Designing a minibinder for the ACB domain of Arabidopsis ACBP5

A helical glutamate, with an arginine, a leucine and a lysine on the next turns, marks this site on the ACB domain of Arabidopsis thaliana acyl-CoA-binding domain-containing protein 5. The site also takes in a cluster of leucines and a short loop.

Target sequence: YPERFYAAASYVGLDGSQSSVKQLSSKFSNDTSLLLYTLHQQATLGPCSIPKPSAWNPVEQSKWKSWQGLGTMPSIEAMRLFVKILEEADPGWYP

Starting minibinder, 82 residues: DLLARKRAALRHLRRYAADPRLAPANRRRFRRIARRFGRLLRRLRRVVARGDSPGVQAEIERVADRTYDVQLEFLRVHIAIQ

Folding the sequences together gives this model.
Amino acid sequence: YPERFYAAASYVGLDGSQSSVKQLSSKFSNDTSLLLYTLHQQATLGPCSIPKPSAWNPVEQSKWKSWQGLGTMPSIEAMRLFVKILEEADPGWYP
Amino acid sequence: DLLARKRAALRHLRRYAADPRLAPANRRRFRRIARRFGRLLRRLRRVVARGDSPGVQAEIERVADRTYDVQLEFLRVHIAIQ
């Protein structure tokens, strides 16, 4: 399975920048962009391991809270959900 | 192990369904999601128990795909209430 996930992540532009929700928002809704970012973080880095960001940075807090909500989801589960969202949002994505 | 992963996912959903810090309406939404997931997990356990034939494997994949639909619904609700 990881090959299909890597292709999907590359297609949406997450193969270089791990915090590029802004790039995703140009192609997807804000909520879809946050889901894709969150699942990519879980799939590649595992459960959220960074401390809660400052309350003065609400964008980083939203990203952190979204990632925290996945709990201990295994990377394979996050990968499958990532691809599922992309297939629903852009059915023609598959090369 | 697929069943172990899905049991862990159900426990995670149930933590949200029982969280007293959430508004009652949101706890009810997570409870409904957790109940749907529980029904799918029971079906998945029954299908796995039938053996290893290709027909059983295809059904496992179909039921597992439905569990991913429910996990996605959970994630969409989780993001929406933040």
């Amino acid at each position: 399975y990881p090959e299909r996930f890597y292709a999907a992540a590359s297609y949406v532009g997450l193969d270089g920048s791990q915090s590029s929700v802004k790039q995703l928002s140009s192609k997807f809704s804000n909520d879809t962009s946050l889901l894709l970012y969150t699942l990519h973080q879980q799939a590649t880095l595992g459960p959220c391991s960074i401390p809660k960001p400052s309350a003065w940075n609400p964008v980083e807090q939203s990203k952190w809270k979204s990632w925290q909500g996945l709990g201990t989801m295994p990377s394979i589960e996050a990968m499958r959900l990532f691809v599922k969202i992309l297939e629903e949002a852009d059915p023609g994505w598959y090369p | 192990d697929l069943l172990a992963r899905k049991r862990a996912a159900l426990r995670h959903l149930r933590r949200y369904a029982a969280d007293p810090r959430l508004a009652p309406a949101n706890r009810r939404r997570f409870r409904r999601i957790a109940r749907r997931f529980g029904r799918l997990l029971r079906r998945l356990r029954r299908v796995v128990a039938r053996g290893d034939s290709p027909g059983v494997q295809a059904e496992i994949e179909r039921v597992a795909d439905r569990t991913y639909d429910v996990q996605l619904e959970f994630l969409r609700v989780h993001i929406a209430i933040q």

Every structure and binding outcome here is computed rather than measured.

That glutamate is the target's Glu77, which meets Arg5 and Lys6 from the binder's first helix and Tyr68 and Gln71 from its third. Each candidate makes substitutions in the incumbent, the best binder so far.

Binder His12, in the first helix, hydrogen-bonds to the backbone of target Gly69. What does His12Tyr do?

Result: Predicted binding is reduced, and histidine stays. The tyrosine only grazes target Met73, and although binder Tyr16 picks up a bond to Gly69, several third-helix contacts disappear. The longer side chain probably fits poorly beside this backbone.

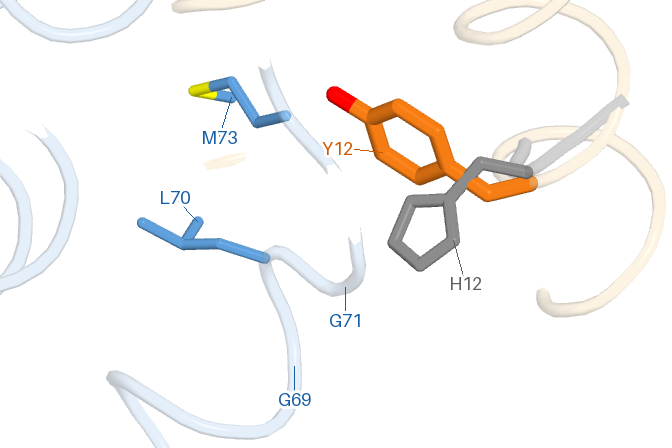
His12Tyr near target Gly69 and Met73, with the old side chain gray, the new one orange and target residues blue. These views use one predicted model apiece and draw its polar contacts as dashes; only those that persist from model to model count as bonds in the text.

Neither Ala8 in the binder's first helix nor Gln57 in its third has a consistent partner on the target. How does Ala8Gln/Gln57Arg fare?

Result: The pair outperforms the start in silico and becomes the incumbent. Gln8 hydrogen-bonds to the backbone and side chain of target Thr72 and rests against Pro74, while Arg57 makes no lasting contact. Glutamine's reach and polar amide seem suited to this loop, though this candidate alone cannot separate the substitutions.

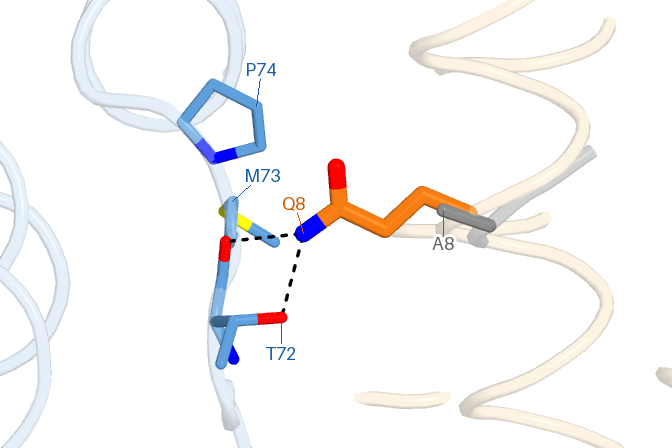
Ala8Gln beside target Thr72, Met73 and Pro74.

Leu72, in the binder's third helix, lies against target Ile85. What follows from Leu72Trp?

Result: Predicted binding is sharply reduced, so leucine is kept. The complex cannot be modelled reliably, leaving no new contacts to interpret. One possibility is that the bulky indole has no room between the helices.

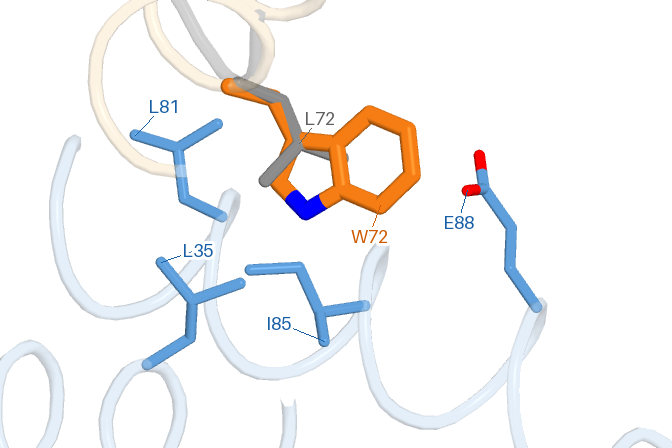
Leu72Trp with target Leu35, Leu81, Ile85 and Glu88.

On the same binder helix, Gln71 hydrogen-bonds to target Glu77 and touches Leu81. Binder His78 bonds to the backbone of target Lys65 and touches Ser66 and Gly69. What about Gln71His/His78Val?

Result: This candidate underperforms in silico and is dropped. His71 now touches target Met73, Val78 hardly reaches the target, and both hydrogen bonds are gone. Either substitution, or both, could be responsible.

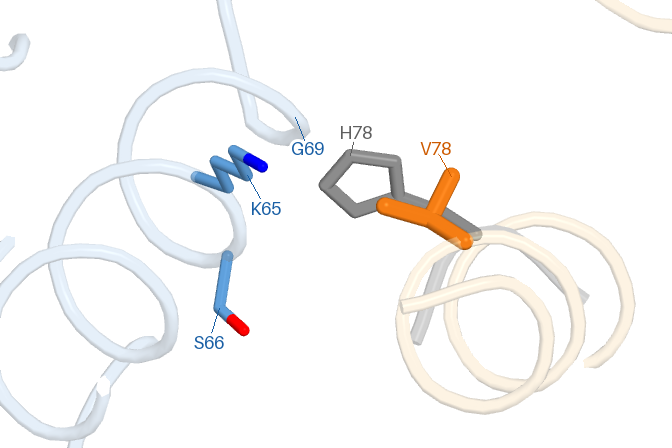
His78Val opposite target Lys65, Ser66 and Gly69.

Binder Ile79, late in the third helix, sits against target Leu34 and Leu35. How is Ile79Glu received?

Result: Predicted binding is greatly reduced, and isoleucine remains. The glutamate still reaches both leucines but lies close to target Asp31. Repulsion between the acids, plus the cost of placing a charge against nonpolar surface, is the likely explanation.

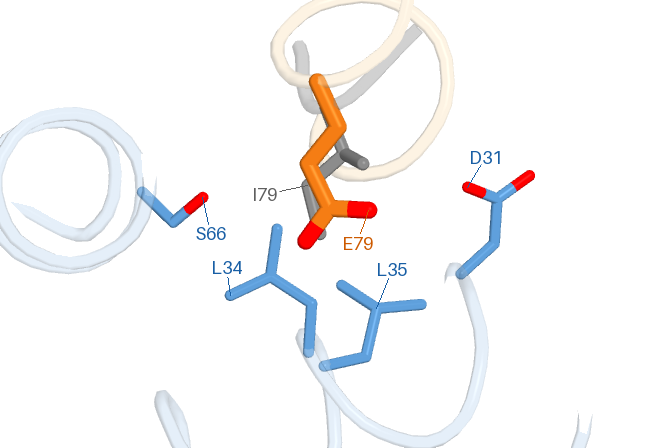
Ile79Glu near target Asp31, Leu34 and Leu35.

Binder Gln8 engages Thr72 and Pro74 in the target's loop. What happens with Gln8Ala, leaving Arg57 in place?

Result: The reversion underperforms in silico, so Gln8 is carried forward. Alanine has no hold on the loop, and binder His12 loses touch with target Leu70. This isolates position 8 and supports crediting glutamine in the earlier pair.

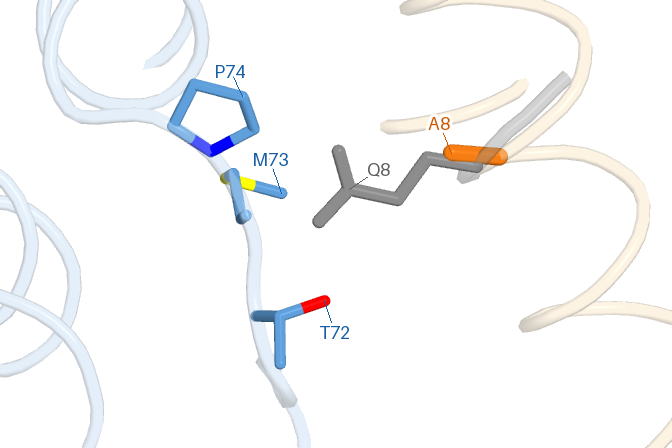
Gln8Ala alongside target Thr72, Met73 and Pro74.

Return to binder His78, with its bond to the backbone of target Lys65 and its contacts with Ser66 and Gly69. Where does His78Met lead?

Result: Predicted binding is improved, giving a new incumbent. Methionine gives up the hydrogen bond but stays against Ser66 and Gly69, and binder Gln82 gains a bond to Ser66. Perhaps histidine's polar ring costs more to accommodate here than its bond repays.

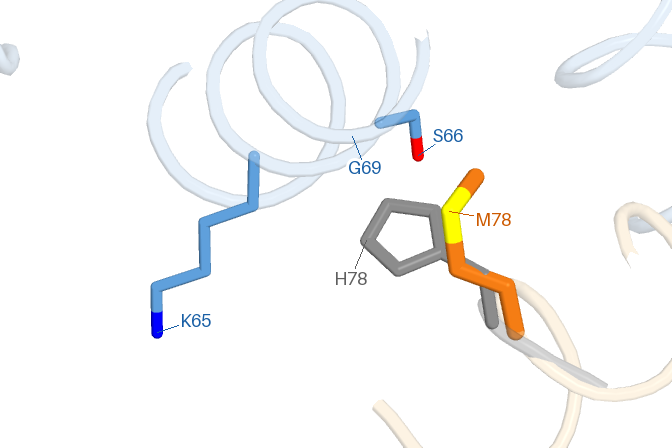
His78Met with target Lys65, Ser66 and Gly69.

Gln82, in the loop ending the binder, now hydrogen-bonds to target Ser66. What would you expect of Gln82His?

Result: It underperforms the incumbent in silico and is set aside. Histidine touches target Lys65 and bonds to both the backbone and side chain of Ser66, while binder Gln8 loses target Pro74. The richer local contacts do not explain the decline.

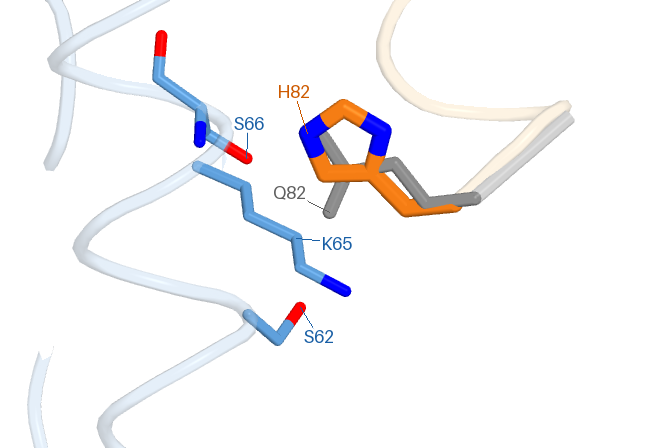
Gln82His near target Ser62, Lys65 and Ser66.

Arg5, early in the binder's first helix, lies across target Pro74, Ile76 and Glu77, forming a salt bridge with the last. What does Arg5Val change?

Result: Predicted binding is essentially unchanged, and the incumbent stands. Valine touches only Glu77, which also loses its hydrogen bond from binder Gln71. The salt bridge apparently adds little net benefit, as is common where water competes for charged groups.

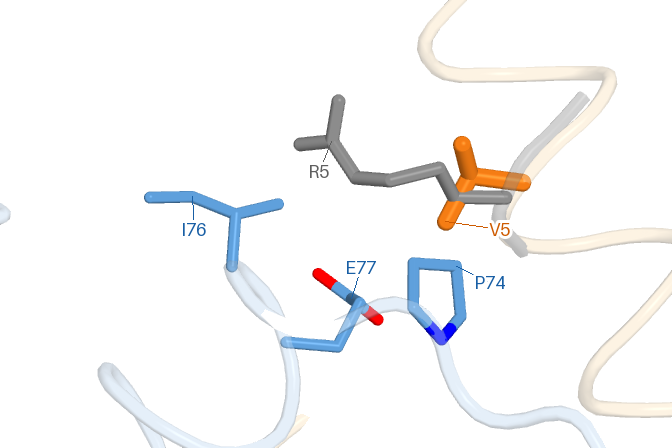
Arg5Val beside target Pro74, Ile76 and Glu77.

Binder Met78 covers target Ser66 and Gly69. How does Met78Ala compare?

Result: The two are about level in silico, so methionine stays. Alanine makes no persistent target contact, while binder Gln82 finds the backbone of target Ser62. This suggests that the earlier gain owes more to removing histidine than to methionine's packing.

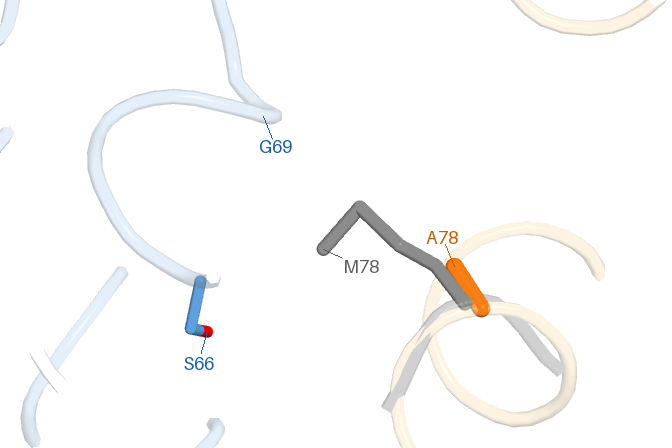
Met78Ala facing target Ser66 and Gly69.

Ala23 occupies a binder loop away from the target. What comes of Ala23Ser?

Result: Predicted binding is about unchanged, and the substitution is not adopted. Serine also stays clear of the target, so its hydroxyl presumably has little bearing on the interface.

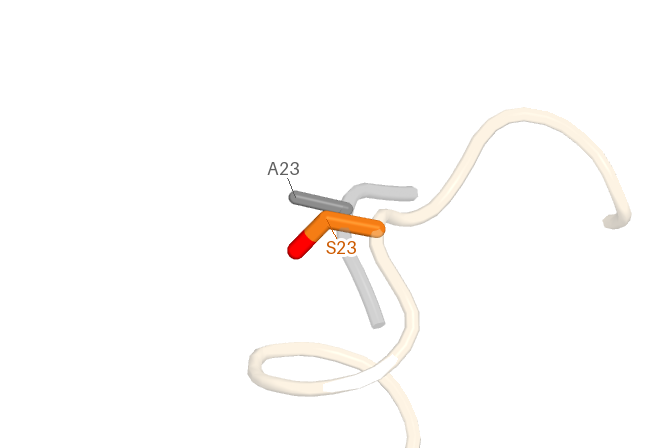
Ala23Ser, with no target residue near enough to draw.

Consider again the hydrogen bond from binder Gln82 to target Ser66. What is the effect of Gln82Asn, one methylene shorter?

Result: This candidate roughly matches the incumbent in silico without replacing it. Asparagine touches target Lys65 and lacks the Ser66 bond. That bond seems dispensable, and the position appears to accept either amide more readily than histidine's ring.

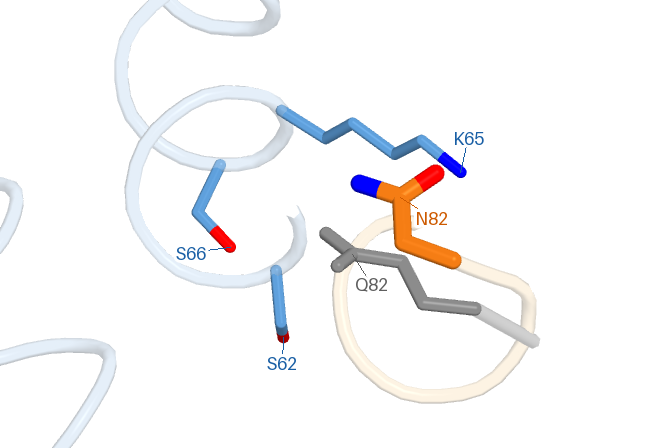
Gln82Asn with target Ser62, Lys65 and Ser66.

Binder Tyr68, in the third helix, hydrogen-bonds to target Glu77 and lies along Arg80, Leu81 and Lys84. Binder Arg5 salt-bridges to the same glutamate. How does Arg5Phe/Tyr68Glu turn out?

Result: Predicted binding is broadly unchanged, and neither substitution is kept. Phe5 preserves the packing against target Pro74, Ile76 and Glu77 without the salt bridge. Glu68 leaves Glu77 but pairs with target Arg80 and Lys84 and still touches Leu81. New charge pairs may offset the lost bonds, though the separate effects are unknown.

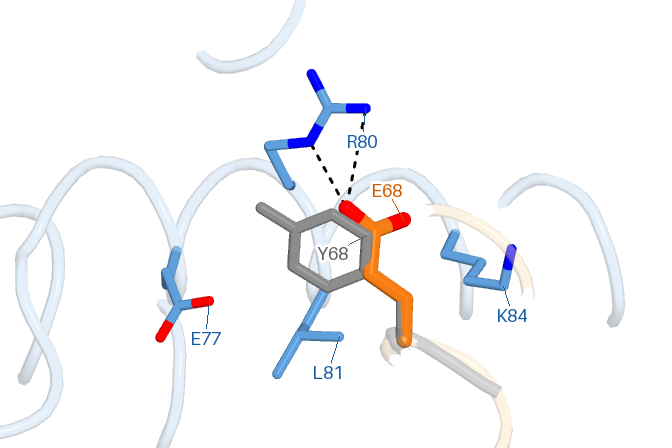
Tyr68Glu among target Glu77, Arg80, Leu81 and Lys84.

With binder Arg5 still spanning target Pro74, Ile76 and Glu77, what does Arg5Leu bring?

Result: It performs about equally in silico, and arginine remains. Leucine touches only Pro74. Together with valine and phenylalanine, it suggests that this position does not need a positive charge.

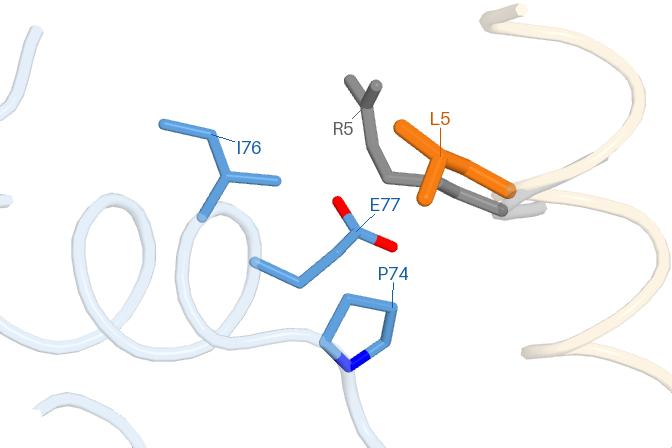
Arg5Leu near target Pro74, Ile76 and Glu77.

Arg76, in the binder's third helix, leans on target Leu35. What happens with Arg76Val?

Result: Predicted binding is nearly unchanged, leaving the incumbent in place. Valine scarcely reaches Leu35 and some neighbouring packing is lost, while binder Tyr16 gains a bond to the backbone of target Gly69. Arginine's contact may be minor, or the changes may cancel.

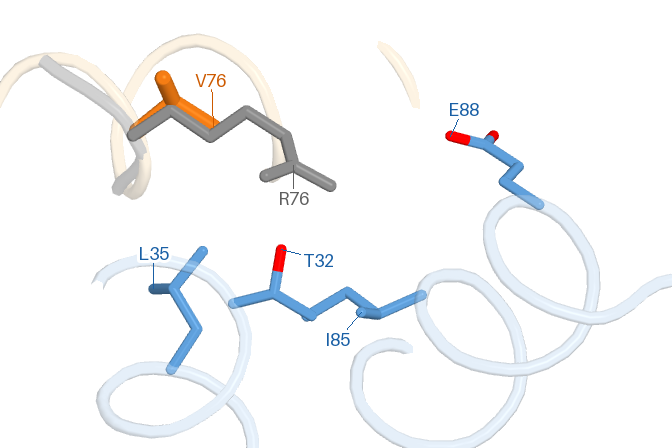
Arg76Val with target Thr32, Leu35, Ile85 and Glu88.

Leu13, in the binder's first helix, has no regular contact with the target. What does its isomer do in Leu13Ile?

Result: Predicted binding is improved, and this candidate becomes the incumbent. Isoleucine has no regular target contact either, but binder Tyr16 bonds to the backbone of target Gly69. A subtle shift in helix packing may be responsible. The same bond appears with His12Tyr and Arg76Val without a gain, so the contacts alone do not settle the cause.

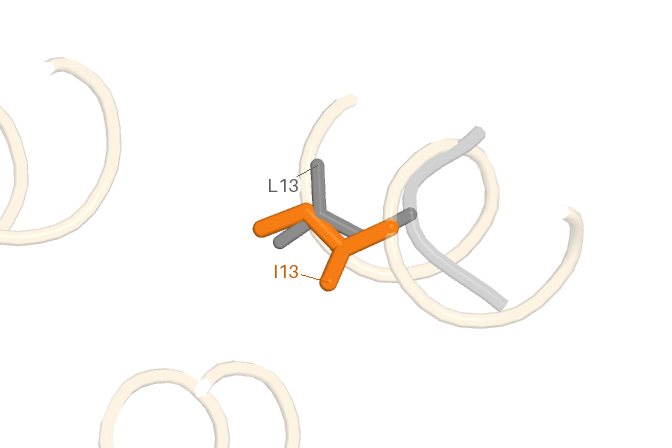
Leu13Ile, with no target residue within drawing distance.

This last incumbent is the best design overall. It carries Ala8Gln/Leu13Ile/Gln57Arg/His78Met and outperforms the start by a wide margin in silico, with a confidently predicted interface.

Final sequence: DLLARKRQALRHIRRYAADPRLAPANRRRFRRIARRFGRLLRRLRRVVARGDSPGVRAEIERVADRTYDVQLEFLRVMIAIQ

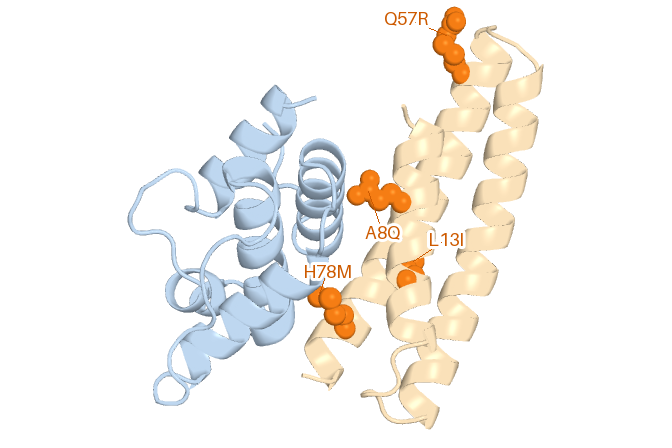
The final complex, with the target pale blue, the binder pale orange and side chains that differ from the start as orange spheres.

So what does this target want? The predictions favor an aliphatic face on the binder's third helix: Leu72 against target Leu81 and Ile85, Leu75 against target Leu35 and Leu39, and Ile79 against target Leu34 and Leu35. On the first helix they favor polar groups that reach the target's backbone, with Gln8 at target Thr72 and His12 at target Gly69, along with isoleucine at binder position 13. Binder Lys6, Tyr68 and Gln71 engage target Glu77, and binder Asp65 and Asp69 pair with target Lys84, although these five, like Leu75, are never substituted alone.

The predictions leave latitude at binder positions 5 and 76, accept methionine or alanine at 78, and take either amide at 82. They argue against tryptophan at 72, an acid at 79, tyrosine at 12, alanine at 8, and histidine at 78 or 82.